The target is a calcium-binding protein from the cyanobacterium Microcystis, and the sequence used here may be a single domain of it.

Target sequence: MADFYGTSGNNTINRIGSNTNDRLFGLNGNDTLTGGNGNDWLQGASGGAGTTAHIDLDVLLGGGGTDYYVLGTGNTSFYMSSGYATLREFDIRYDWVVLANGIDYYSSRIQLQTINISGGSAADTLISLDGNLIGVIEDRNFTTVDRGQLFLNSNQVTQGW

The binder is a nanobody (VHH) that starts as: QVQLQESGGGLVQAGGSLRLSCAASAAVYSANMLGWYRQAPGKERAAAAAAFRSSNVIAADSVKGRFTISRDNAKNTVYLQMNSLKPEDTAVYYCAAYASNSDEPDYWGQGTQVTVSS

The two are predicted to dock like this:
């Protein structure tokens, strides 16, 4: 297991081909995080909404294995005023969207919506918390799945990090 | 009762600009996501841009950099500023709102025609 940190600027952290369980922290800025193989922790942001940089538009690609696409930790939800994470190649059989503790993802605080851009392409799943867009799952429609198959709270993650 | 009302469509030359407006009822304006869809002749209706209650917006790749969506909360109105218009932008433009978890908007306007001549 290894930890990889960006800076307050726009960073690319690319672990493609890695077979280790990695933790990738983009911090502020527009970051691109690729976990590779292994069970990876992908955290594009570091603080609450609007914490610094203009926009915190992150792109997260977990790759193979069980990956955690992190939209909040502890009592802190990311992206609450600007920015959001784009979750690429999300595989609901193995991957998780991680929310801050105490967020009941079955409640109306979490809204899931789709948008069909350019007709005929697979729709994306838009994840909003309290009316704020926090994540976009590309090319997947998860509006009708059991939310317990999609979400975990950060204190529910049992991966040995 | 009218819940979404579009205006501002018309004929414009390629390279020109146009601003669409969507006046919403107070109840519908409180929706999580409000946006613009368009339907070109012979095509399925497709999303062009959407705005959230936060400052976040999303836009189709075909309009990124040219179209800007915004909200005026004092007037319960959503705008679509369309710049650098191309003939392929010719379509009926619909205002739409998502108030629930669904694959489709819960509310639609009646549409406004935009025609871009070469």
């Amino acid at each position: 297991m290894a930890d990889f940190y960006g800076t307050s600027g726009n960073n690319t952290i690319n672990r493609i081909g890695s077979n280790t369980n990695d933790r990738l922290f983009g911090l502020n800025g527009n970051d691109t995080l690729t976990g590779g193989n292994g069970n990876d922790w992908l955290q594009g942001a570091s603080g609450g909404a609007g914490t610094t940089a203009h926009i915190d538009l992150d792109v997260l690609l977990g790759g193979g294995g069980t990956d955690y696409y992190v939209l909040g930790t502890g009592n802190t939800s990311f992206y609450m005023s600007s920015g959001y994470a784009t979750l690429r190649e999300f595989d609901i059989r193995y991957d998780w969207v991680v929310l801050a503790n105490g967020i009941d993802y079955y409640s109306s605080r979490i809204q899931l919506q789709t948008i069909n851009i350019s007709g005929g392409s697979a729709a994306d799943t838009l994840i909003s918390l309290d009316g704020n867009l926090i994540g976009v799952i590309e090319d997947r429609n998860f509006t009708t799945v059991d939310r317990g198959q999609l979400f975990l709270n950060s204190n529910q993650v049992t991966q040995g990090w | 009762q009218v819940q979404l009302q579009e205006s501002g469509g018309g004929l414009v030359q390629a390279g020109g600009s146009l601003r669409l407006s969507c006046a919403a009822s107070a109840a519908v304006y409180s929706a999580n996501m409000l946006g613009w869809y368009r339907q070109a002749p012979g095509k399925e209706r497709a999303a062009a841009a959407a705005a959230f209650r936060s400052s976040n917006v999303i836009a189709a790749d075909s309009v990124k950099g040219r179209f800007t969506i915004s909200r005026d909360n004092a007037k319960n109105t959503v705008y679509l500023q369309m710049n650098s218009l191309k003939p392929e932008d010719t379509a009926v433009y619909y205002c739409a709102a998502y108030a629930s978890n669904s694959d489709e908007p819960d509310y639609w306007g009646q549409g406004t025609q935009v025609t871009v001549s070469s």

The site is a set of target strands and their flanking loops. It offers hydrophobic side chains (Tyr84, Ile115, Ile117, Leu126, Leu133), polar ones (Gln111, Gln113, Ser128, Thr143) and accessible backbone. The starting nanobody meets it with all three CDRs and part of its framework. Numbering is sequential along each chain and follows no antibody scheme.

Every structure and effect described here comes from a computed prediction of the interface, with nothing measured. Each variant is compared with the template, meaning the best design so far.

## Variant 1: S102G

S102G removes the side chain of CDR3 Ser102, which only grazes target Leu112, Gln113 and Thr114. The prediction is essentially unchanged, and the starting design remains the template. Gly102 forms backbone hydrogen bonds with the main chain of target Leu112 and Thr114, while binder Ile58 loses contact with target Ile115. Glycine may let the loop approach the strand, though with no net benefit.

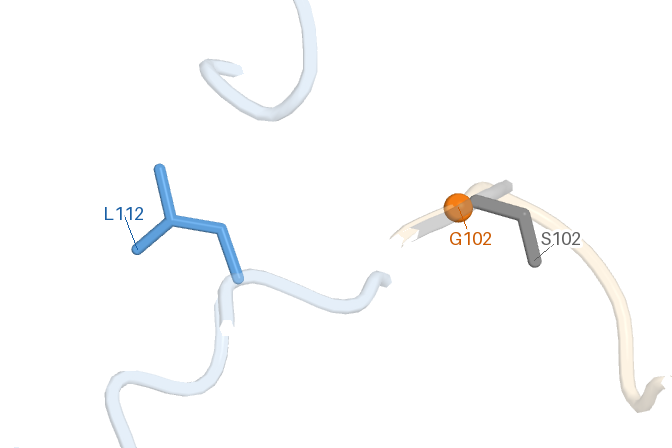
S102G beside target Leu112, with the old side chain in gray, the new residue in orange and the target in blue. The close-ups each come from a single predicted structure, whose polar contacts are dashed; the text goes by what most predictions agree on, which may be fewer bonds.

## Variant 2: D103S

CDR3 Asp103 hydrogen-bonds to target Thr143 and, through its backbone, to Thr114; D103S makes it smaller and neutral. The variant comes out level with the template and is not kept. Ser103 rests against target Thr143 without those bonds, and binder Ile58 trades target Ile115 for Tyr84. The negative charge appears dispensable here.

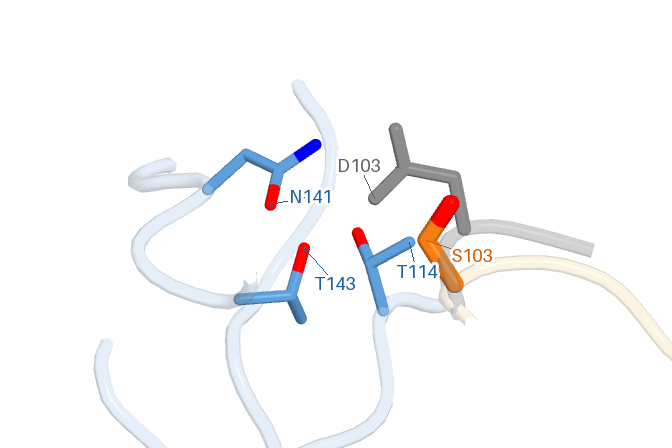
D103S with target Thr114, Asn141 and Thr143.

## Variant 3: F52Y

F52Y adds a hydroxyl to CDR2 Phe52, whose ring lies against target Leu133. The swap is predicted to destabilize the complex and is dropped. The modelled arrangement is too uncertain to supply new contacts, but a polar tip may be hard to accommodate on this largely hydrophobic patch.

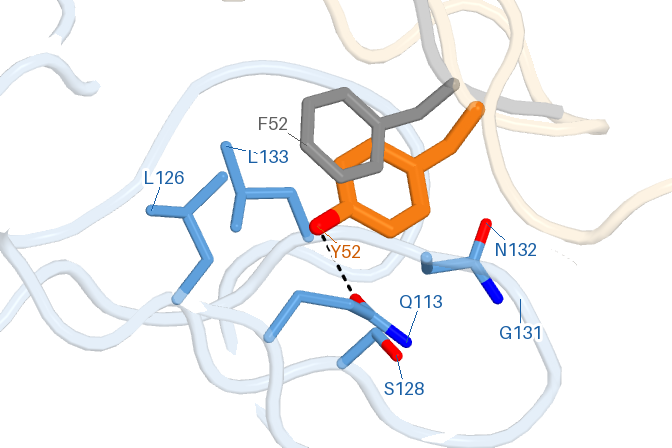
F52Y among target Gln113, Leu126, Ser128 and Leu133.

## Variant 4: Y98M

In CDR3, Y98M puts a flexible thioether chain in place of the ring that leans on target Gln113. The prediction shows no real difference, so Tyr98 stays. Met98 still touches Gln113 and adds a backbone hydrogen bond to it, while binder Met33 and Ile58 both lose target Leu126. A ring seems unnecessary for this contact, although gains and losses may be cancelling.

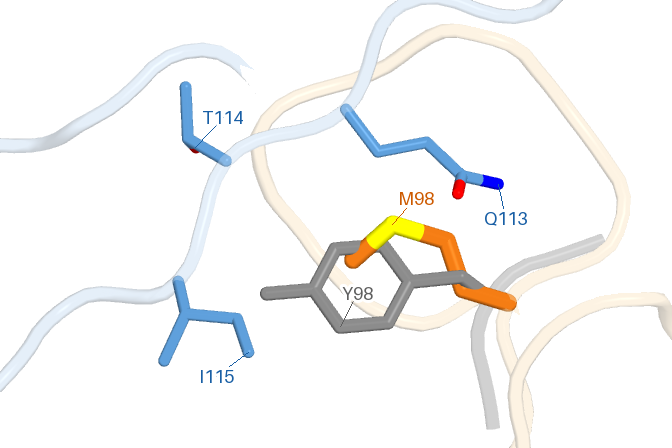
Y98M alongside target Gln113, Thr114 and Ile115.

## Variant 5: F52T

F52T replaces the binder's ring on target Leu133 with a short, branched, polar side chain. This variant comes out far behind in the prediction and is discarded. No dependable binding geometry emerges. Threonine probably covers too little of the hydrophobic surface that phenylalanine shields from water.

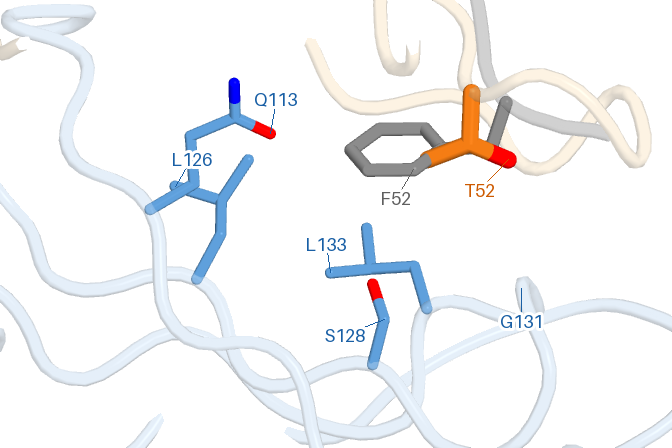
F52T with target Gln113, Leu126, Ser128 and Leu133.

## Variant 6: D103E

D103E keeps the charge of binder Asp103 but lengthens the residue that hydrogen-bonds to target Thr114 and Thr143. Predicted stability stays about the same, and the template stands. Glu103 contacts Thr114 without the old bonds, while binder Ser54 gains contact with target Ser81 and a backbone hydrogen bond to Asn132. As with serine, the exact geometry of aspartate seems to matter little.

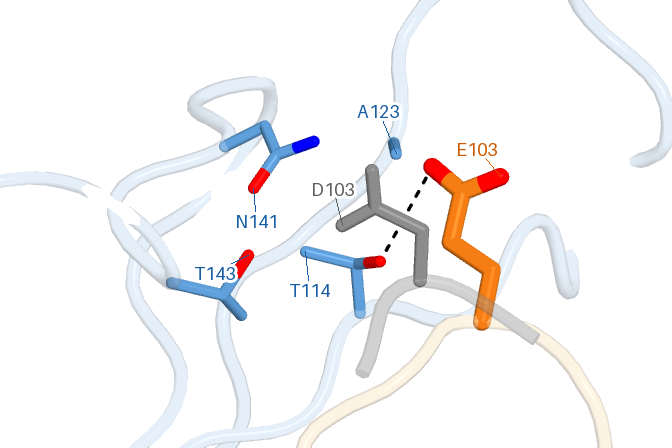
D103E near target Thr114, Ala123, Asn141 and Thr143.

## Variant 7: S55N and V57T

S55N enlarges CDR2 Ser55, which hydrogen-bonds to the backbone of target Ser81, and V57T adds polarity to Val57, which just brushes target Tyr84. The pair is neutral in the prediction and is not carried forward. Asn55 bonds to Ser81 backbone to backbone, Thr57 stays peripheral, and binder Ile58 picks up target Tyr84. A link that the main chain can supply plausibly leaves some freedom in the side chain.

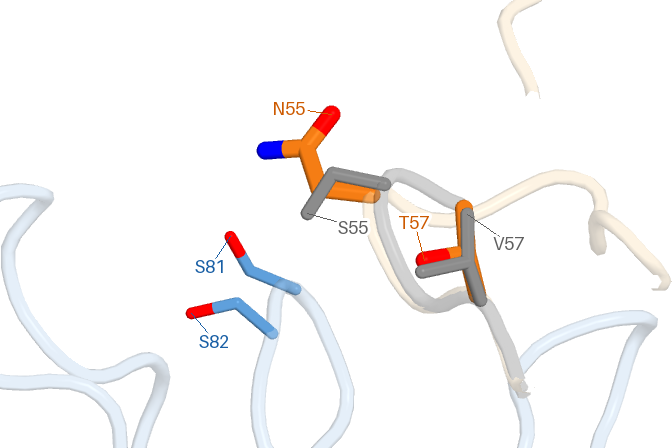
S55N and V57T with target Ser81 and Ser82.

## Variant 8: F52I and S102Y

F52I makes the binder's contact with target Leu133 aliphatic, and S102Y puts a large ring where serine skims target Leu112, Gln113 and Thr114. Together they are predicted to destabilize the complex greatly, and neither is kept. The nanobody cannot be placed reliably. Isoleucine may be a poor substitute for a flat ring, or tyrosine may crowd the target strand; the effects cannot be separated.

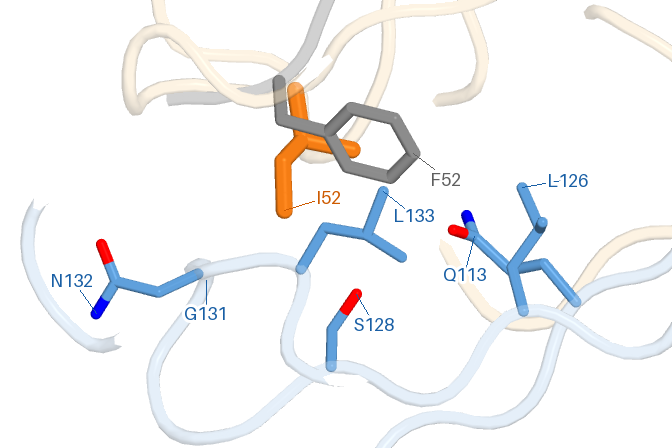
F52I among target Gln113, Leu126, Ser128 and Leu133.

## Variant 9: F52A and N56Q

F52A strips away the ring that meets target Leu133. N56Q lengthens binder Asn56, which touches target Ser82, Gly83 and Leu133 and hydrogen-bonds to the backbone of Gly83 and Leu133. The prediction puts this variant far behind, leaving the template in place. Its contacts are too uncertain to read. A cavity at position 52, crowding at position 56 or both could be responsible.

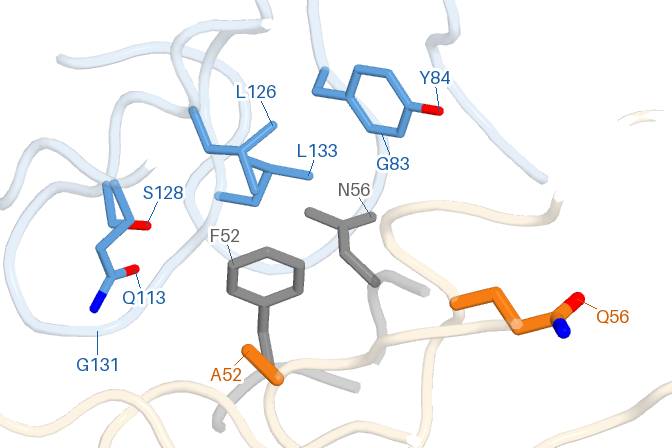
F52A and N56Q laid onto the template's pose, near target Gly83, Tyr84, Leu126 and Leu133.

## Variant 10: S54D and S55D

S54D and S55D bring negative charge into CDR2, where Ser54 touches target Asn132 and Ser55 bonds to the backbone of target Ser81. The variant roughly ties with the template in the prediction and is set aside. Asp54 keeps Asn132 and hydrogen-bonds to the backbone of target Leu133, but Asp55 hardly reaches Ser81 and binder Asn56 loses target Ser82. The gain may simply offset the losses.

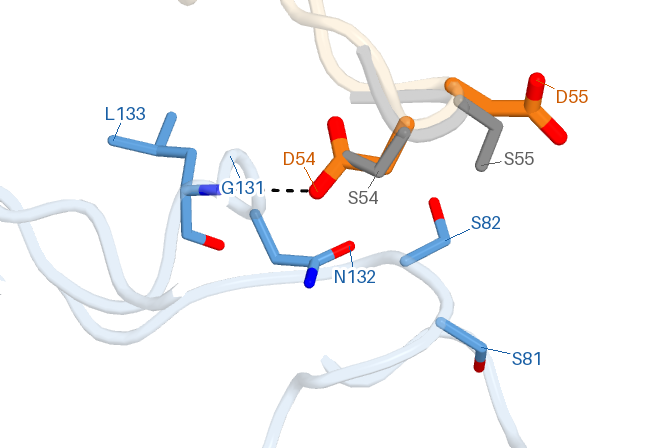
S54D and S55D beside target Ser81, Ser82, Asn132 and Leu133.

## Variant 11: M33L and D103H

M33L introduces a branch at CDR1 Met33, which contacts target Leu126, and D103H puts an imidazole where aspartate bonds to target Thr114 and Thr143. A large destabilization is predicted, and both swaps are dropped. There is no trustworthy pose, so contacts cannot explain it. Position 103 tolerates serine and glutamate, but histidine is bulkier, and either swap could be at fault.

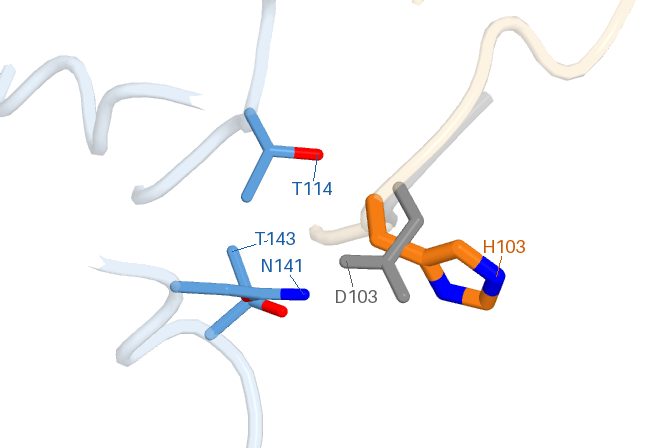
D103H with target Thr114, Asn141 and Thr143.

## Variant 12: R53N and S54G

R53N and S54G alter the tip of CDR2, where Arg53 lies against target Gly131 and Ser54 against target Asn132. This variant comes out ahead in the prediction and becomes the template. Both new residues form backbone-to-backbone hydrogen bonds with Gly131. Binder Ile58 exchanges target Ile115 for Tyr84, while binder Met33 and Asn56 no longer rest on target Leu126 and Gly83, respectively. Asparagine and glycine readily adopt turn conformations, which may help the loop match the target's backbone, though neither swap is tested alone.

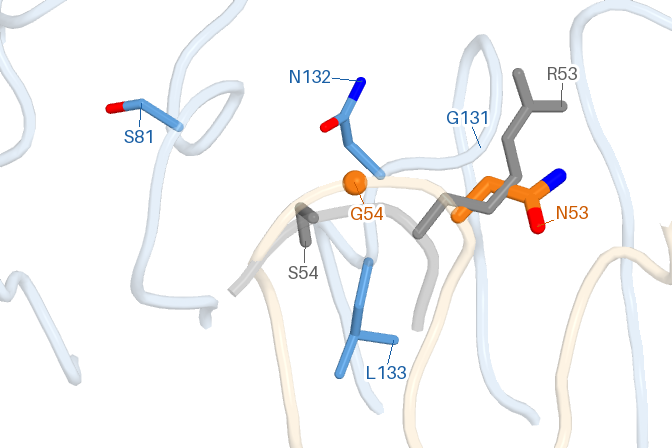
R53N and S54G near target Ser81, Gly131, Asn132 and Leu133.

## Variant 13: S100G and N101S

S100G and N101S shrink neighbouring CDR3 residues. In the template, the backbone of Ser100 bonds to target Gln113, and Asn101 hydrogen-bonds to target Gln111, Arg147 and the backbone of Leu112. The pair is predicted to stabilize the complex, and both swaps are carried forward.

Those hydrogen-bond partners are all retained. Ser101 adds a backbone bond to Gln111 and settles against Leu112, and binder Ser102 now pairs its backbone with that of Leu112. Smaller residues probably let CDR3 lie closer along the target strand, with the credit belonging to the pair.

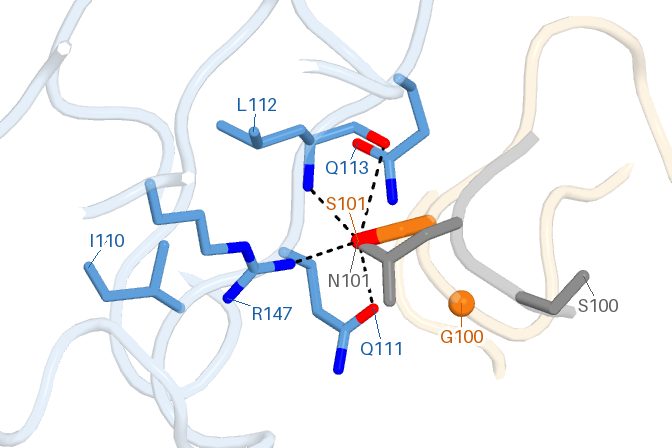
S100G and N101S alongside target Gln111, Leu112, Gln113 and Arg147.

## Variant 14: N56Y

N56Y places an aromatic ring at binder Asn56, which now touches target Asn132 and Leu133 and bonds to the backbone of target Tyr79, Gly83 and Leu133. The variant falls far behind in the prediction and is not kept. Its placement on the target is unresolved. The space between these stretches of target backbone is probably too narrow for tyrosine.

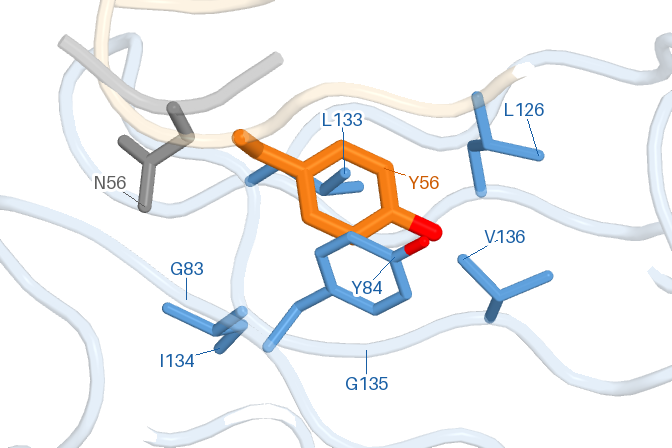
N56Y laid onto the template's pose, near target Gly83, Tyr84, Leu133 and Val136.

## Variant 15: F52Y

F52Y returns on the current template, where binder Phe52 contacts target Leu126, Ser128 and Leu133. The swap is predicted to destabilize the complex strongly, so phenylalanine stays. Tyr52 keeps those neighbours, reaches target Gly131 and hydrogen-bonds to Gln113, and binder Ala47 and Asp103 gain hydrogen bonds too. However, binder Gly54 loses its backbone bond to Gly131, and Asn56 loses target Asn132. Making room for the hydroxyl may disturb the seating of CDR2, at a cost that the added contacts do not repay.

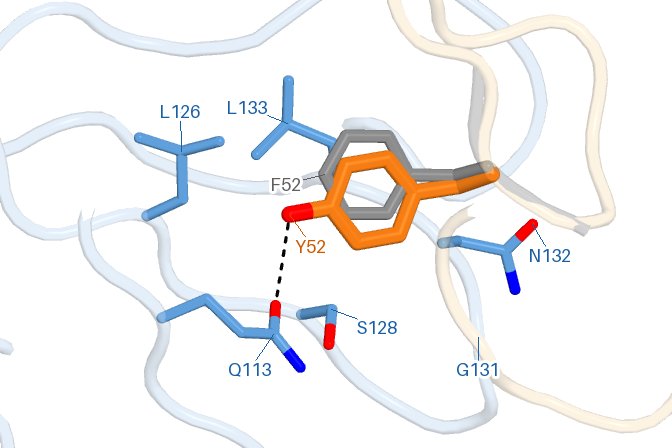
F52Y among target Gln113, Leu126, Ser128, Gly131 and Leu133.

## Variant 16: N56S

N56S shortens the binder residue that sits against target Asn132 and Leu133 and bonds to the backbone of Tyr79, Gly83 and Leu133. In the prediction it comes out ahead, and the swap joins the template. Ser56 keeps the contacts with Asn132 and Leu133, including the bond to Leu133, but gives up the bonds to Tyr79 and Gly83. Binder Asn53 also stops resting on target Gly131. These losses do not explain the gain; a small polar residue may fit a tight space with less strain, consistent with the tyrosine and glutamine variants.

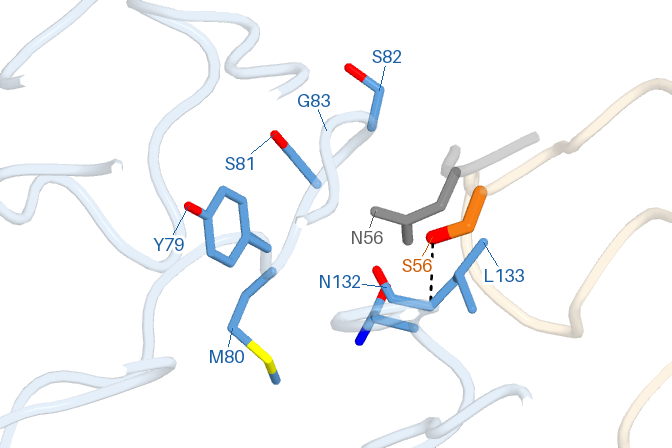
N56S near target Tyr79, Gly83, Asn132 and Leu133.

## The resulting design

The best design is variant 16, which carries R53N, S54G, N56S, S100G and N101S. It comes out far ahead of the starting nanobody in the prediction, with a confidently modelled interface.

Final sequence: QVQLQESGGGLVQAGGSLRLSCAASAAVYSANMLGWYRQAPGKERAAAAAAFNGSSVIAADSVKGRFTISRDNAKNTVYLQMNSLKPEDTAVYYCAAYAGSSDEPDYWGQGTQVTVSS

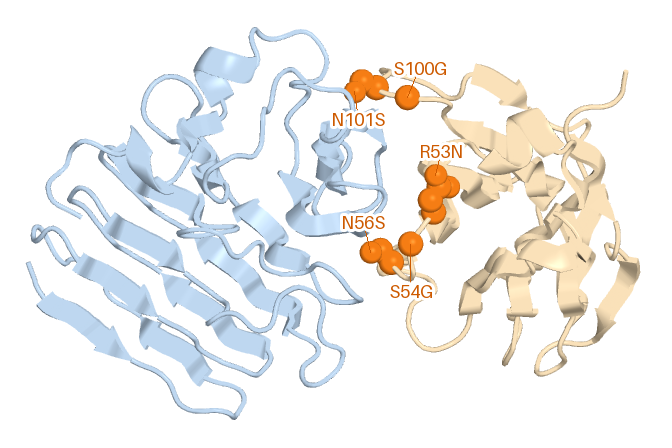
The whole final complex, with the target in pale blue, the binder in pale orange and side chains that differ from the start as orange spheres.

## What this target wants

In CDR2, the predictions favor phenylalanine at position 52, lying across target Leu126, Ser128 and Leu133. They also favor an Asn53–Gly54 turn that presents backbone to target Gly131, and a small polar residue at 56 that bonds to the backbone of Leu133. In CDR3, they favor the small pair Gly100 and Ser101, with the loop hydrogen-bonding along target Gln111 to Thr114 and reaching Arg147.

Around these, binder Asn32 bonds to target Gln113 and Ser128, while binder Tyr37, Ala47 and Ile58 together cover target Tyr84, Ile115 and Ile117. None of these binder residues is varied, so their preferences remain open. Binder positions 55, 57, 98, 102 and 103 accept certain swaps without predicted benefit.

The predictions argue against replacing Phe52, even with tyrosine, and against a bulky residue at 56. S102Y, N56Q, M33L and D103H deserve caution, although each appears only in a pair. Overall, the predictions favor a plain aromatic ring on the hydrophobic patch, with compact loop residues that let the binder's backbone meet the target's.